# Interface replacements in a minibinder against a Neisseriaceae serine hydrolase

The target is a serine hydrolase from Neisseriaceae, possibly a single domain of it.

Target sequence: MQSQELEDLTLLLVRDADEAEMWIDRWAVSYPTVRTTAASRSQSIDEWQRRIQTAWEQIHSQNVAVVAHGAGVSAWLAWLYRADILSQRRVRNIILAAPLQTAFPDDAEHTFQRVRCPCRTALVVGRDDSDCPEEWAGRQAQVWRATLLAAPQAGRLNGPLQGWQWGMKLMQEMLLA

Starting binder sequence: NDEYSEIAEVLLRMFIRNLIYKLKEYLKKLREIDESKGEDGEEKKEKIIKEFEFYLEDFITFMRFFIFQAVVEEIKEKQ

A model of the two together, with the target as the first chain:
């Protein structure tokens, strides 16, 4: 990303509403220009789309880098599926951290099997994450046009990660590329 | 040719601006606690200071990555 583009950048953080405070909440405090929203697996696709749209309308930057965790991944992808081309062009980088297989309802297969990420996208999974089976994650990476990356941390990437330095480095490398 | 150094400088300015804003925000919170004159004021101030210390840890972490990356790329360019 060019230096002028970085001056007009907002980091959109889509947290899982069912999680306790974690690294993404520390990023929300620490990064210079941030918009935060949340999504729960109990919400409908329409509610996910509305939540992301509300947060999106608050972003005035021409460039957006997205980081979503857990059910936030589902909400982001549901919105992305409906997003117009002008909105999609503003999205420069996407990190999808620890998506939940059960947060992709079967009656919405049309949406989640047709959505494609429009830019460099990392699908990041923790070691031995039972909510994100390896075979499923590999298939979804292909569908969503994401690069599958295994984080060195275990599980849901929601434990005592102390700001998740590995993820900070990933985000910085993606922004600088 | 010095694109990485320029990018690092842009990000540095953004993080420094955010640091100044955060410092002002936390100083305001501390003043408001003093003005309230509540009996648990010192405990409340300690929590605010601790939160700012967490912010500083993240700030230092981000700065280390950007500064190191810019220096490494600048050295490679001059070879």
């Amino acid at each position: 990303m060019q230096s002028q583009e970085l001056e007009d950048l907002t980091l959109l953080l889509v947290r899982d509403a069912d999680e306790a405070e974690m690294w993404i909440d520390r990023w929300a405090v620490s990064y210079p220009t941030v918009r935060t929203t949340a999504a729960s697996r109990s919400q409908s696709i329409d509610e996910w789309q509305r939540r992301i749209q509300t947060a999106w309308e608050q972003i005035h930057s021409q460039n957006v880098a997205v980081v979503a965790h857990g059910a936030g991944v589902s909400a982001w992808l549901a919105w992305l599926y409906r997003a117009d081309i002008l909105s999609q062009r503003r999205v420069r980088n996407i990190i999808l951290a620890a998506p939940l297989q059960t947060a992709f309802p079967d009656d919405a297969e049309h949406t989640f099997q047709r959505v494609r990420c429009p830019c460099r996208t990392a699908l990041v999974v923790g070691r031995d994450d039972s909510d994100c089976p390896e075979e499923w994650a590999g298939r979804q990476a292909q569908v969503w046009r994401a690069t599958l990356l295994a984080a060195p941390q275990a599980g849901r990437l929601n434990g005592p990660l102390q700001g998740w330095q590995w993820g900070m480095k990933l985000m910085q490398e993606m922004l600088l590329a | 040719n010095d694109e990485y150094s320029e990018i690092a400088e842009v990000l540095l300015r953004m993080f420094i601006r955010n640091l100044i804003y955060k410092l002002k925000e936390y100083l305001k919170k501390l003043r408001e606690i003093d003005e309230s004159k509540g009996e648990d004021g010192e405990e409340k101030k300690e929590k605010i200071i601790k939160e700012f210390e967490f912010y500083l840890e993240d700030f230092i972490t981000f700065m280390r990555f950007f500064i190191f990356q810019a220096v490494v790329e600048e050295i490679k360019e001059k070879q």

All structures and outcomes described here come from computed predictions, not from measurements of binding.

## 1. Glu6Met, Glu57Asp and Asp58Glu

This mutant replaces three acidic binder residues. Glu6, in helix 1, only grazes target Ser3. In helix 2, Glu57 and Asp58 form salt bridges with target Arg26, and Asp58 also hydrogen-bonds to target Ser30.

The mutant ranks lower than the starting design and is dropped. It cannot be placed reliably on the target. Changing the side-chain lengths may misalign the carboxylates around Arg26, but no single replacement can be blamed.

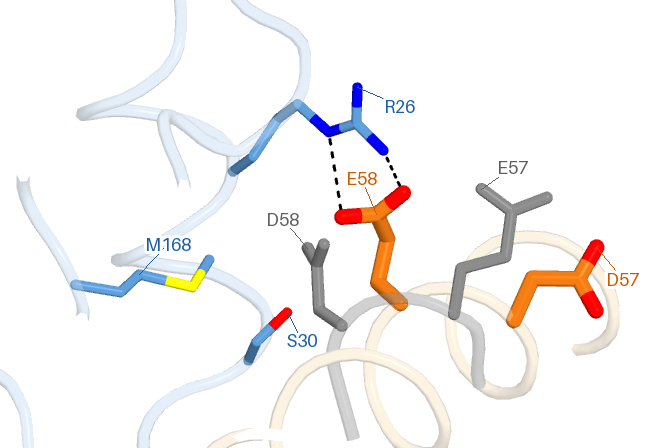
Asp58Glu and Glu57Asp near target Arg26, Ser30 and Met168, with old side chains in gray, new ones in orange and target residues in blue. Each close-up shows one of several predicted models, with close polar atoms joined by dashes; the text goes by what most predictions agree on, which may be fewer bonds.

## 2. Val10Tyr, Phe65His and Phe66Asn

Binder Val10 rests against target Ser3 and Glu7. Binder Phe65 covers target Met168, Lys169 and Gln172, and its neighbor Phe66 also meets Gln172.

The combination is predicted to be harmful, so the starting design stays. No dependable binding mode emerges. Polar replacements for both phenylalanines plausibly weaken packing against the target helix, although the bulky tyrosine could also contribute.

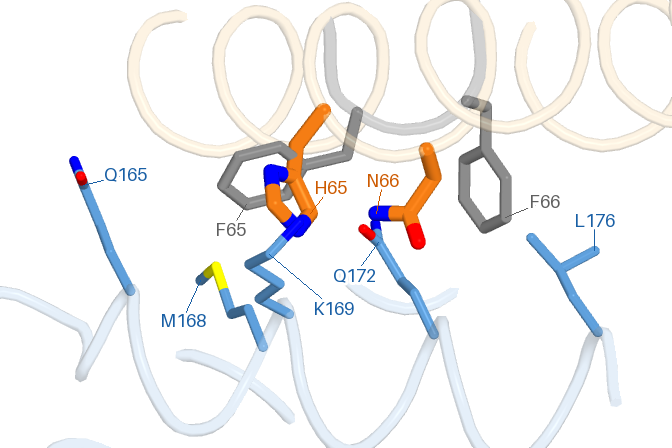
Phe66Asn and Phe65His, overlaid on the earlier design's pose, near target Met168, Lys169 and Gln172.

## 3. Phe15Tyr and Asn18Glu

Binder Phe15 lies against target loop residues Tyr31 and Pro32. Binder Asn18 touches the same proline and hydrogen-bonds to the backbone of target Ser30.

This pair ranks lower and is discarded. Its placement is uncertain. Unlike asparagine, a glutamate side chain cannot donate a hydrogen bond to a backbone carbonyl, which may matter here, as may the added tyrosine hydroxyl.

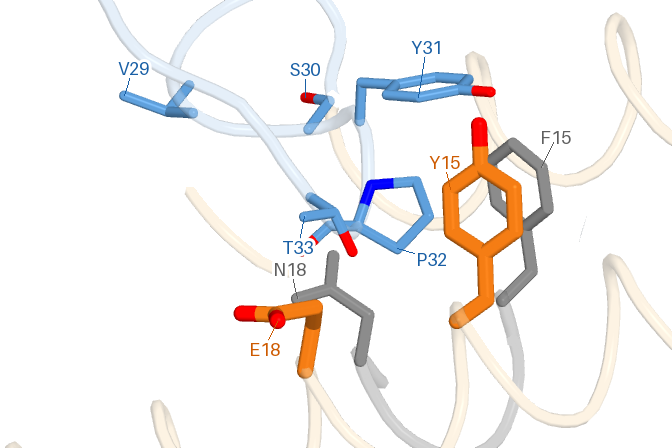
Phe15Tyr and Asn18Glu beside target Ser30, Tyr31 and Pro32.

## 4. Tyr55Phe and Phe62Ile

Binder Tyr55 contacts target Val29 and Ser30, while binder Phe62 sits among target Ser30, Tyr31, Met168 and Met171.

The replacements are predicted to be harmful together, and neither is kept. The complex is not modelled with confidence. A shorter, branched isoleucine may fail to fill the space the ring occupied, though this mutant does not separate the two changes.

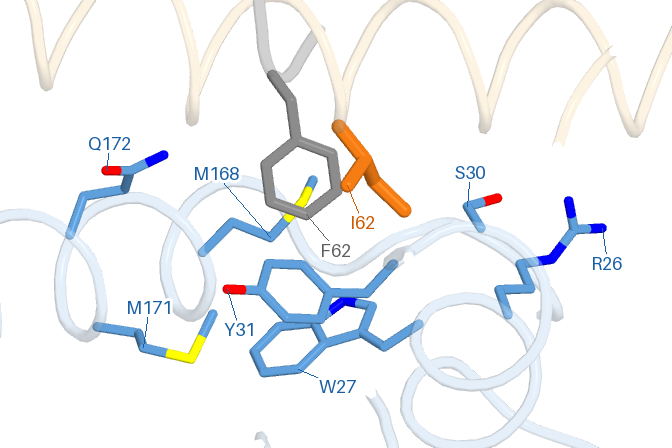
Phe62Ile among target Ser30, Tyr31, Met168 and Met171.

## 5. Met14Arg and Phe15His

Binder Met14 and Phe15 both touch target Pro32, and Phe15 also meets target Tyr31.

The mutant ranks higher and becomes the best design so far. Arg14 still touches Pro32 and now hydrogen-bonds to the backbone of target Glu7 and Leu9, while His15 preserves the loop contacts. Elsewhere, binder Leu11 reaches target Leu176, and binder Phe54 and Thr61 gain hydrogen bonds with target Arg26 and Gln165, respectively. Arginine's long reach and hydrogen-bond donors probably suit the exposed backbone, but the credit belongs to the pair.

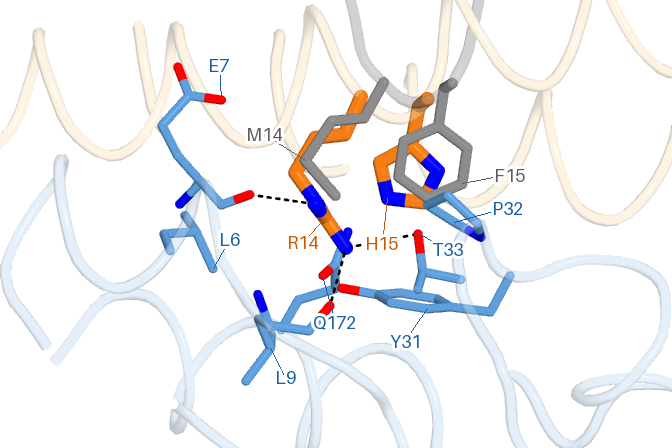
Met14Arg and Phe15His with target Glu7, Leu9, Tyr31 and Pro32.

## 6. Thr61Phe

In the best design so far, Thr61 hydrogen-bonds to target Gln165 and lies against it and target Met168.

Phenylalanine is predicted to be helpful and is carried forward. The ring contacts both residues and extends to target Lys169. Covering methionine and the nonpolar stems of glutamine and lysine apparently outweighs losing the threonine hydrogen bond, along with the one from binder Asn18 to target Ser30.

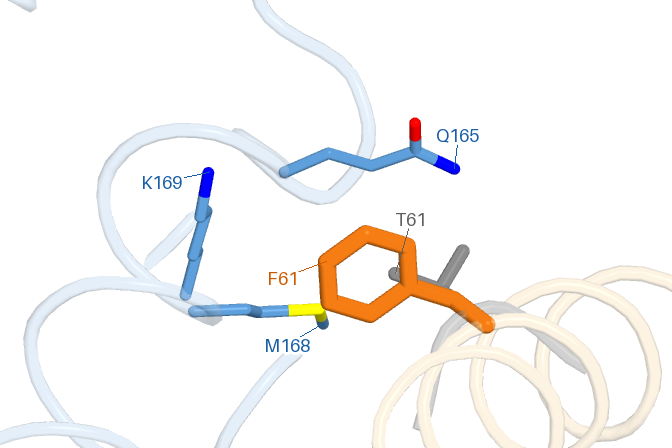
Thr61Phe against target Gln165, Met168 and Lys169.

## 7. Phe65Trp

Binder Phe65 at this stage lies along target Lys169, Gln172, Glu173 and Leu176.

With tryptophan the design ranks higher, and the replacement is retained. Trp65 keeps these contacts except Lys169. Elsewhere, binder Tyr55 gains target Val29, and binder Arg14 leaves target Pro32 for target Leu6, which binder Ile7 no longer touches. The broader indole may cover the helix surface better, although the contacts alone do not explain the gain.

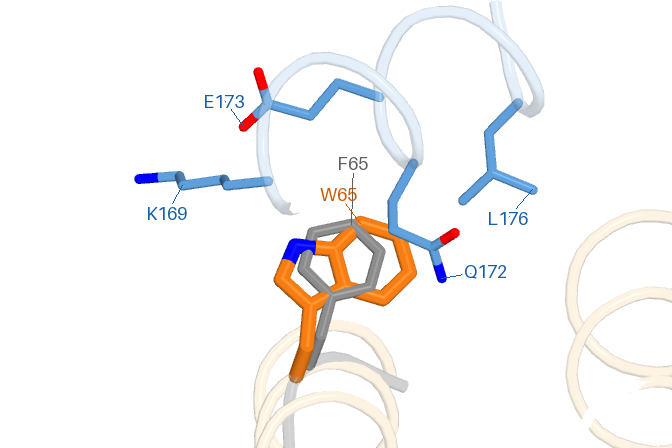
Phe65Trp along target Lys169, Gln172, Glu173 and Leu176.

## 8. Arg14His and Arg17Ser

Binder Arg14 hydrogen-bonds to the backbone of target Leu6, Glu7 and Leu9, and binder Arg17 forms a salt bridge with that same Glu7.

The mutant ranks far lower than the best design so far and is dropped. It has no reliable docked arrangement. Histidine and serine are shorter and largely uncharged, so they probably cannot sustain this polar network. Their separate effects are unknown.

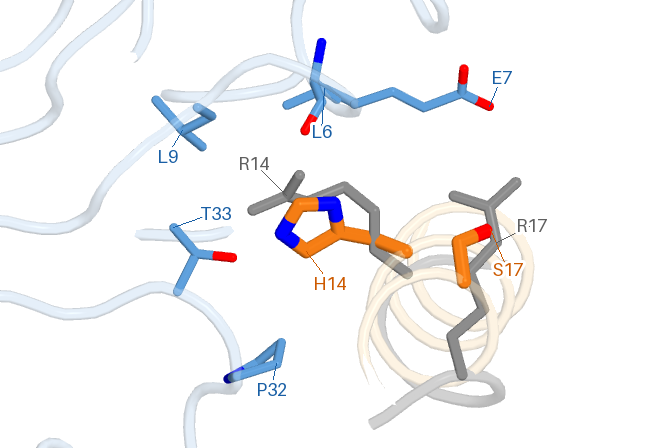
Arg14His and Arg17Ser near target Leu6, Glu7 and Leu9.

## 9. Val10Leu and Lys22Ile

Binder Val10 nestles against target Ser3, Leu6 and Glu7. Binder Lys22 touches target Val29 and hydrogen-bonds to its backbone.

Together the changes are predicted to be very harmful, and both are discarded. The binder's position becomes uncertain. Isoleucine has no side-chain donor to replace the lysine amine, and leucine may crowd a site that fits valine; either could account for the drop.

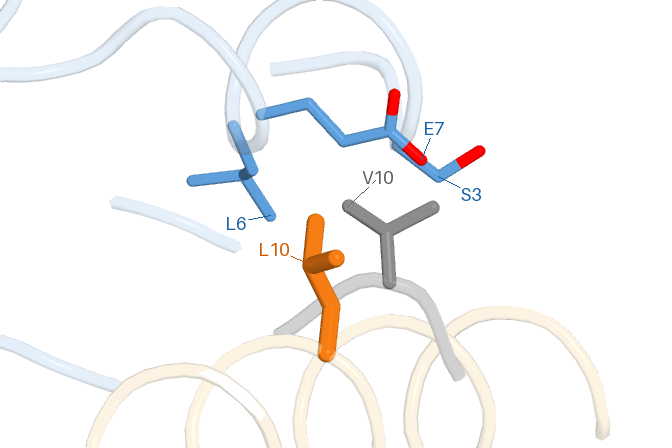
Val10Leu beside target Ser3, Leu6 and Glu7.

## 10. Ile7Leu, Tyr21Arg and Tyr55Phe

Binder Ile7 touches target Ser3 and Leu176, binder Tyr21 makes no consistent contact, and binder Tyr55 lies on target Val29 and Ser30.

This mutant ranks higher, so all three replacements are carried forward. Leu7 adds target Leu6, Arg21 still has no stable partner, and Phe55 keeps the tyrosine's contacts. Binder Asn18 regains its hydrogen bond to target Ser30. Leucine's shape may fit better, but its effect is not isolated. The tolerance of Phe55 here suggests that Phe62Ile was the liability in mutant 4, though the backgrounds differ.

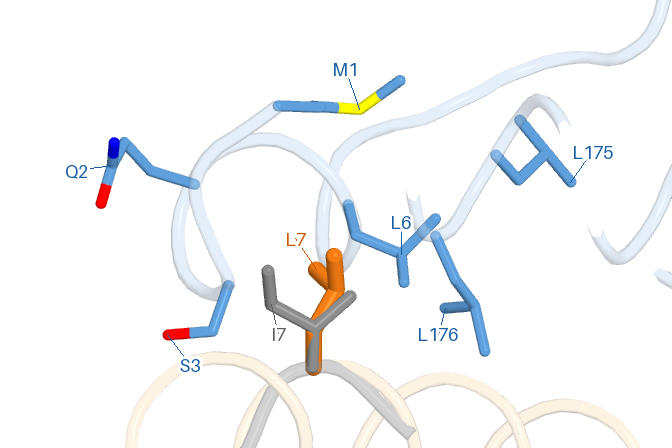
Ile7Leu among target Ser3, Leu6 and Leu176.

## 11. Glu6Ala

Binder Glu6 makes only glancing contact with target Ser3.

Alanine is predicted to be harmless but offers no clear gain and is not adopted. It brushes Ser3 just as lightly, suggesting that this side chain contributes little to the interface.

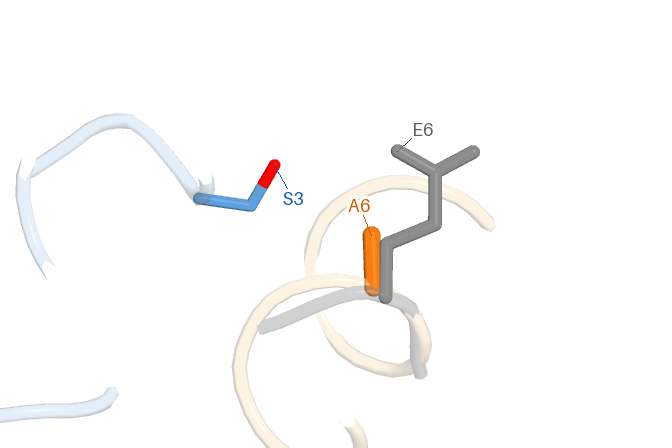
Glu6Ala next to target Ser3.

## 12. Glu51Leu and Phe54Asp

Binder Glu51 scarcely reaches target Val29. Binder Phe54 leans on target Arg26 and shares a backbone hydrogen bond with it.

The pair ranks far lower, leaving the best design so far unchanged. No trustworthy model of the complex results. Losing the ring, or placing a hydrophobic leucine at the interface edge, could be responsible.

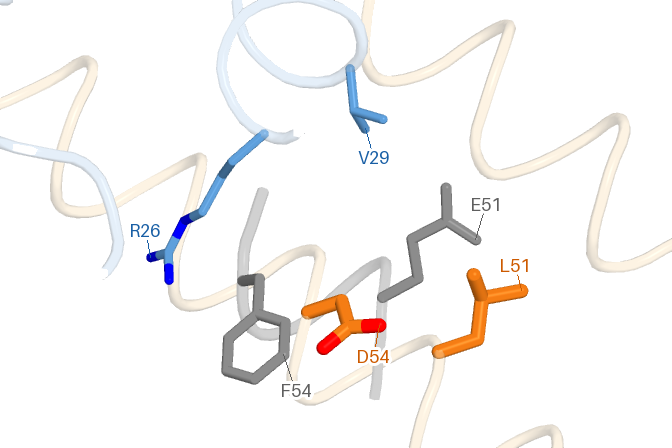
Phe54Asp and Glu51Leu, overlaid on the earlier design's pose, near target Arg26 and Val29.

## 13. Phe54Asp

Binder Phe54, which lies against target Arg26, is now replaced alone.

The mutant ranks about the same, and Phe54 stays. Asp54 preserves the contact and backbone hydrogen bond and adds a salt bridge to Arg26, which may compensate for the ring. The drop in mutant 12 therefore points to Glu51Leu, alone or in combination, although the marginal contact of Glu51 does not explain why.

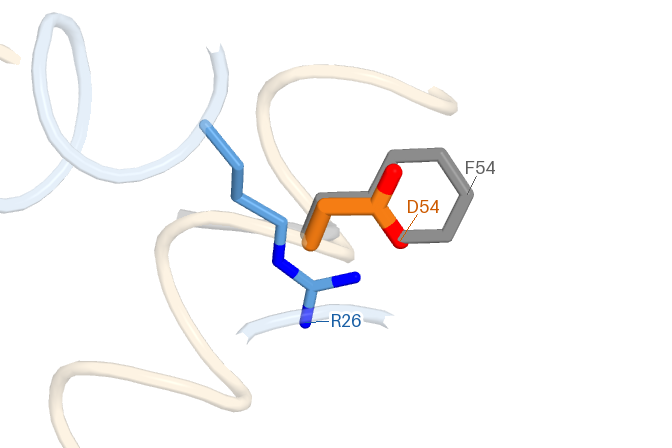
Phe54Asp beside target Arg26.

## 14. Leu7Asn

Binder Leu7 contacts target Ser3, Leu6 and Leu176.

The replacement is predicted to be neutral and is not kept. Asn7 gives up Leu176 but hydrogen-bonds to the backbone of target Met1 and Ser3. Binder Glu3 gains a hydrogen bond to target Gln2, while binder Lys22 loses its bond to target Val29. The new polar contacts seem to balance the losses.

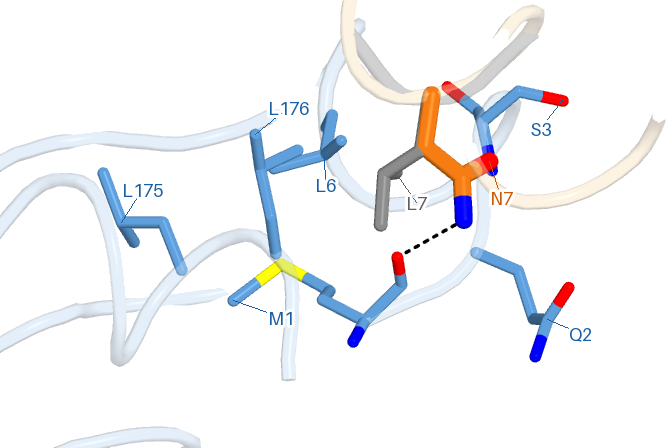
Leu7Asn with target Met1, Gln2, Ser3, Leu6 and Leu176.

## 15. Asp58Asn

Binder Asp58 forms a salt bridge with target Arg26, hydrogen-bonds to target Ser30 and touches target Met168.

The mutant ranks lower, and aspartate is retained. Asn58 still meets Arg26 and has a backbone hydrogen bond with Ser30, but the salt bridge and Met168 contact disappear. Binder Leu11 also loses target Leu6 and Leu176. Because the two side chains are nearly the same size, the missing charge is the likely cause. Mutant 1, with glutamate among its changes, hints that length may matter too.

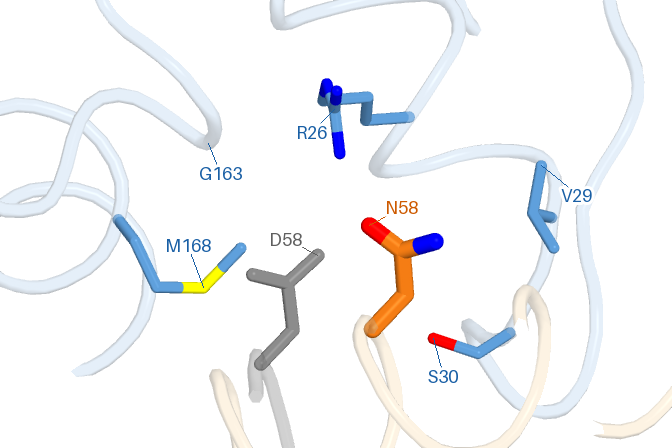
Asp58Asn near target Arg26, Ser30 and Met168.

## 16. Trp65Ser

Binder Trp65 spans target Gln172, Glu173 and Leu176.

Serine is predicted to be very harmful and is rejected. It only skims target Lys169 and Gln172, probably leaving the helix surface uncovered. A need for a broad, mostly nonpolar ring also fits the advantage of tryptophan over phenylalanine and the lower rank of mutant 2, which includes histidine here.

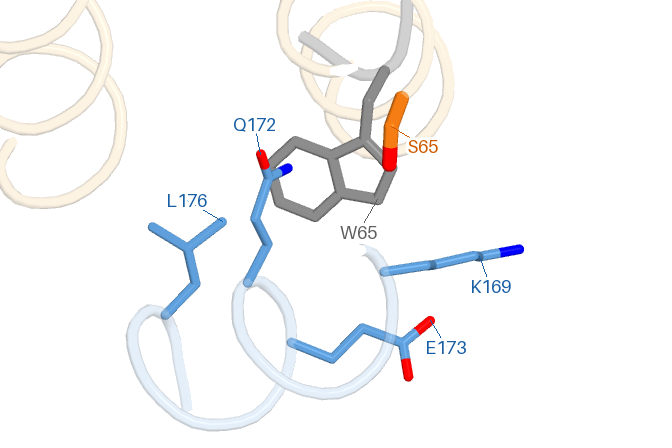
Trp65Ser facing target Lys169, Gln172, Glu173 and Leu176.

## The final design and what the predictions favor

Mutant 10 is the best design overall. It carries Ile7Leu, Met14Arg, Phe15His, Tyr21Arg, Tyr55Phe, Thr61Phe and Phe65Trp, ranks far higher than the starting design, and has a confidently modelled interface.

Final binder sequence: NDEYSELAEVLLRRHIRNLIRKLKEYLKKLREIDESKGEDGEEKKEKIIKEFEFFLEDFIFFMRWFIFQAVVEEIKEKQ

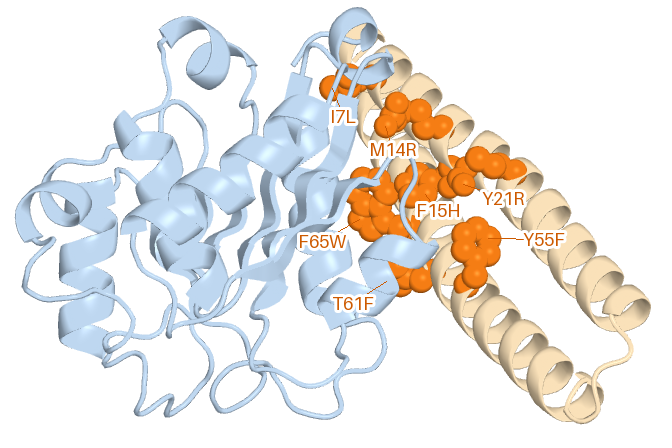
The final complex, with the target in pale blue, the binder in pale orange and side chains that differ from the start as orange spheres.

On binder helix 2, the predictions favor large aromatic side chains facing the target helix from Gln165 to Leu176. Binder Phe61 and Trp65 are each supported by single replacements, and Phe62 less directly. Target Arg26 calls for negative charge, most clearly aspartate at binder position 58, with Glu57 alongside.

On helix 1, the favored design directs Arg14 at the target backbone from Leu6 to Leu9 and pairs Arg13 with target Glu7. Binder His15 covers target Tyr31 and Pro32, while binder Asn18 and Lys22 hydrogen-bond to the nearby backbone and binder Val10 and Leu11 supply aliphatic packing. These preferences rest on modelled contacts and combined replacements, so they are less certain. Binder positions 6, 7 and 54 are more permissive, accepting alanine, asparagine and aspartate, respectively.

The predictions argue against shrinking binder Trp65 to a small polar residue or neutralizing Asp58. They also disfavor removing Arg14 and Arg17 together, combining Val10Leu with Lys22Ile, and probably placing leucine at position 51, even though that position hardly meets the target.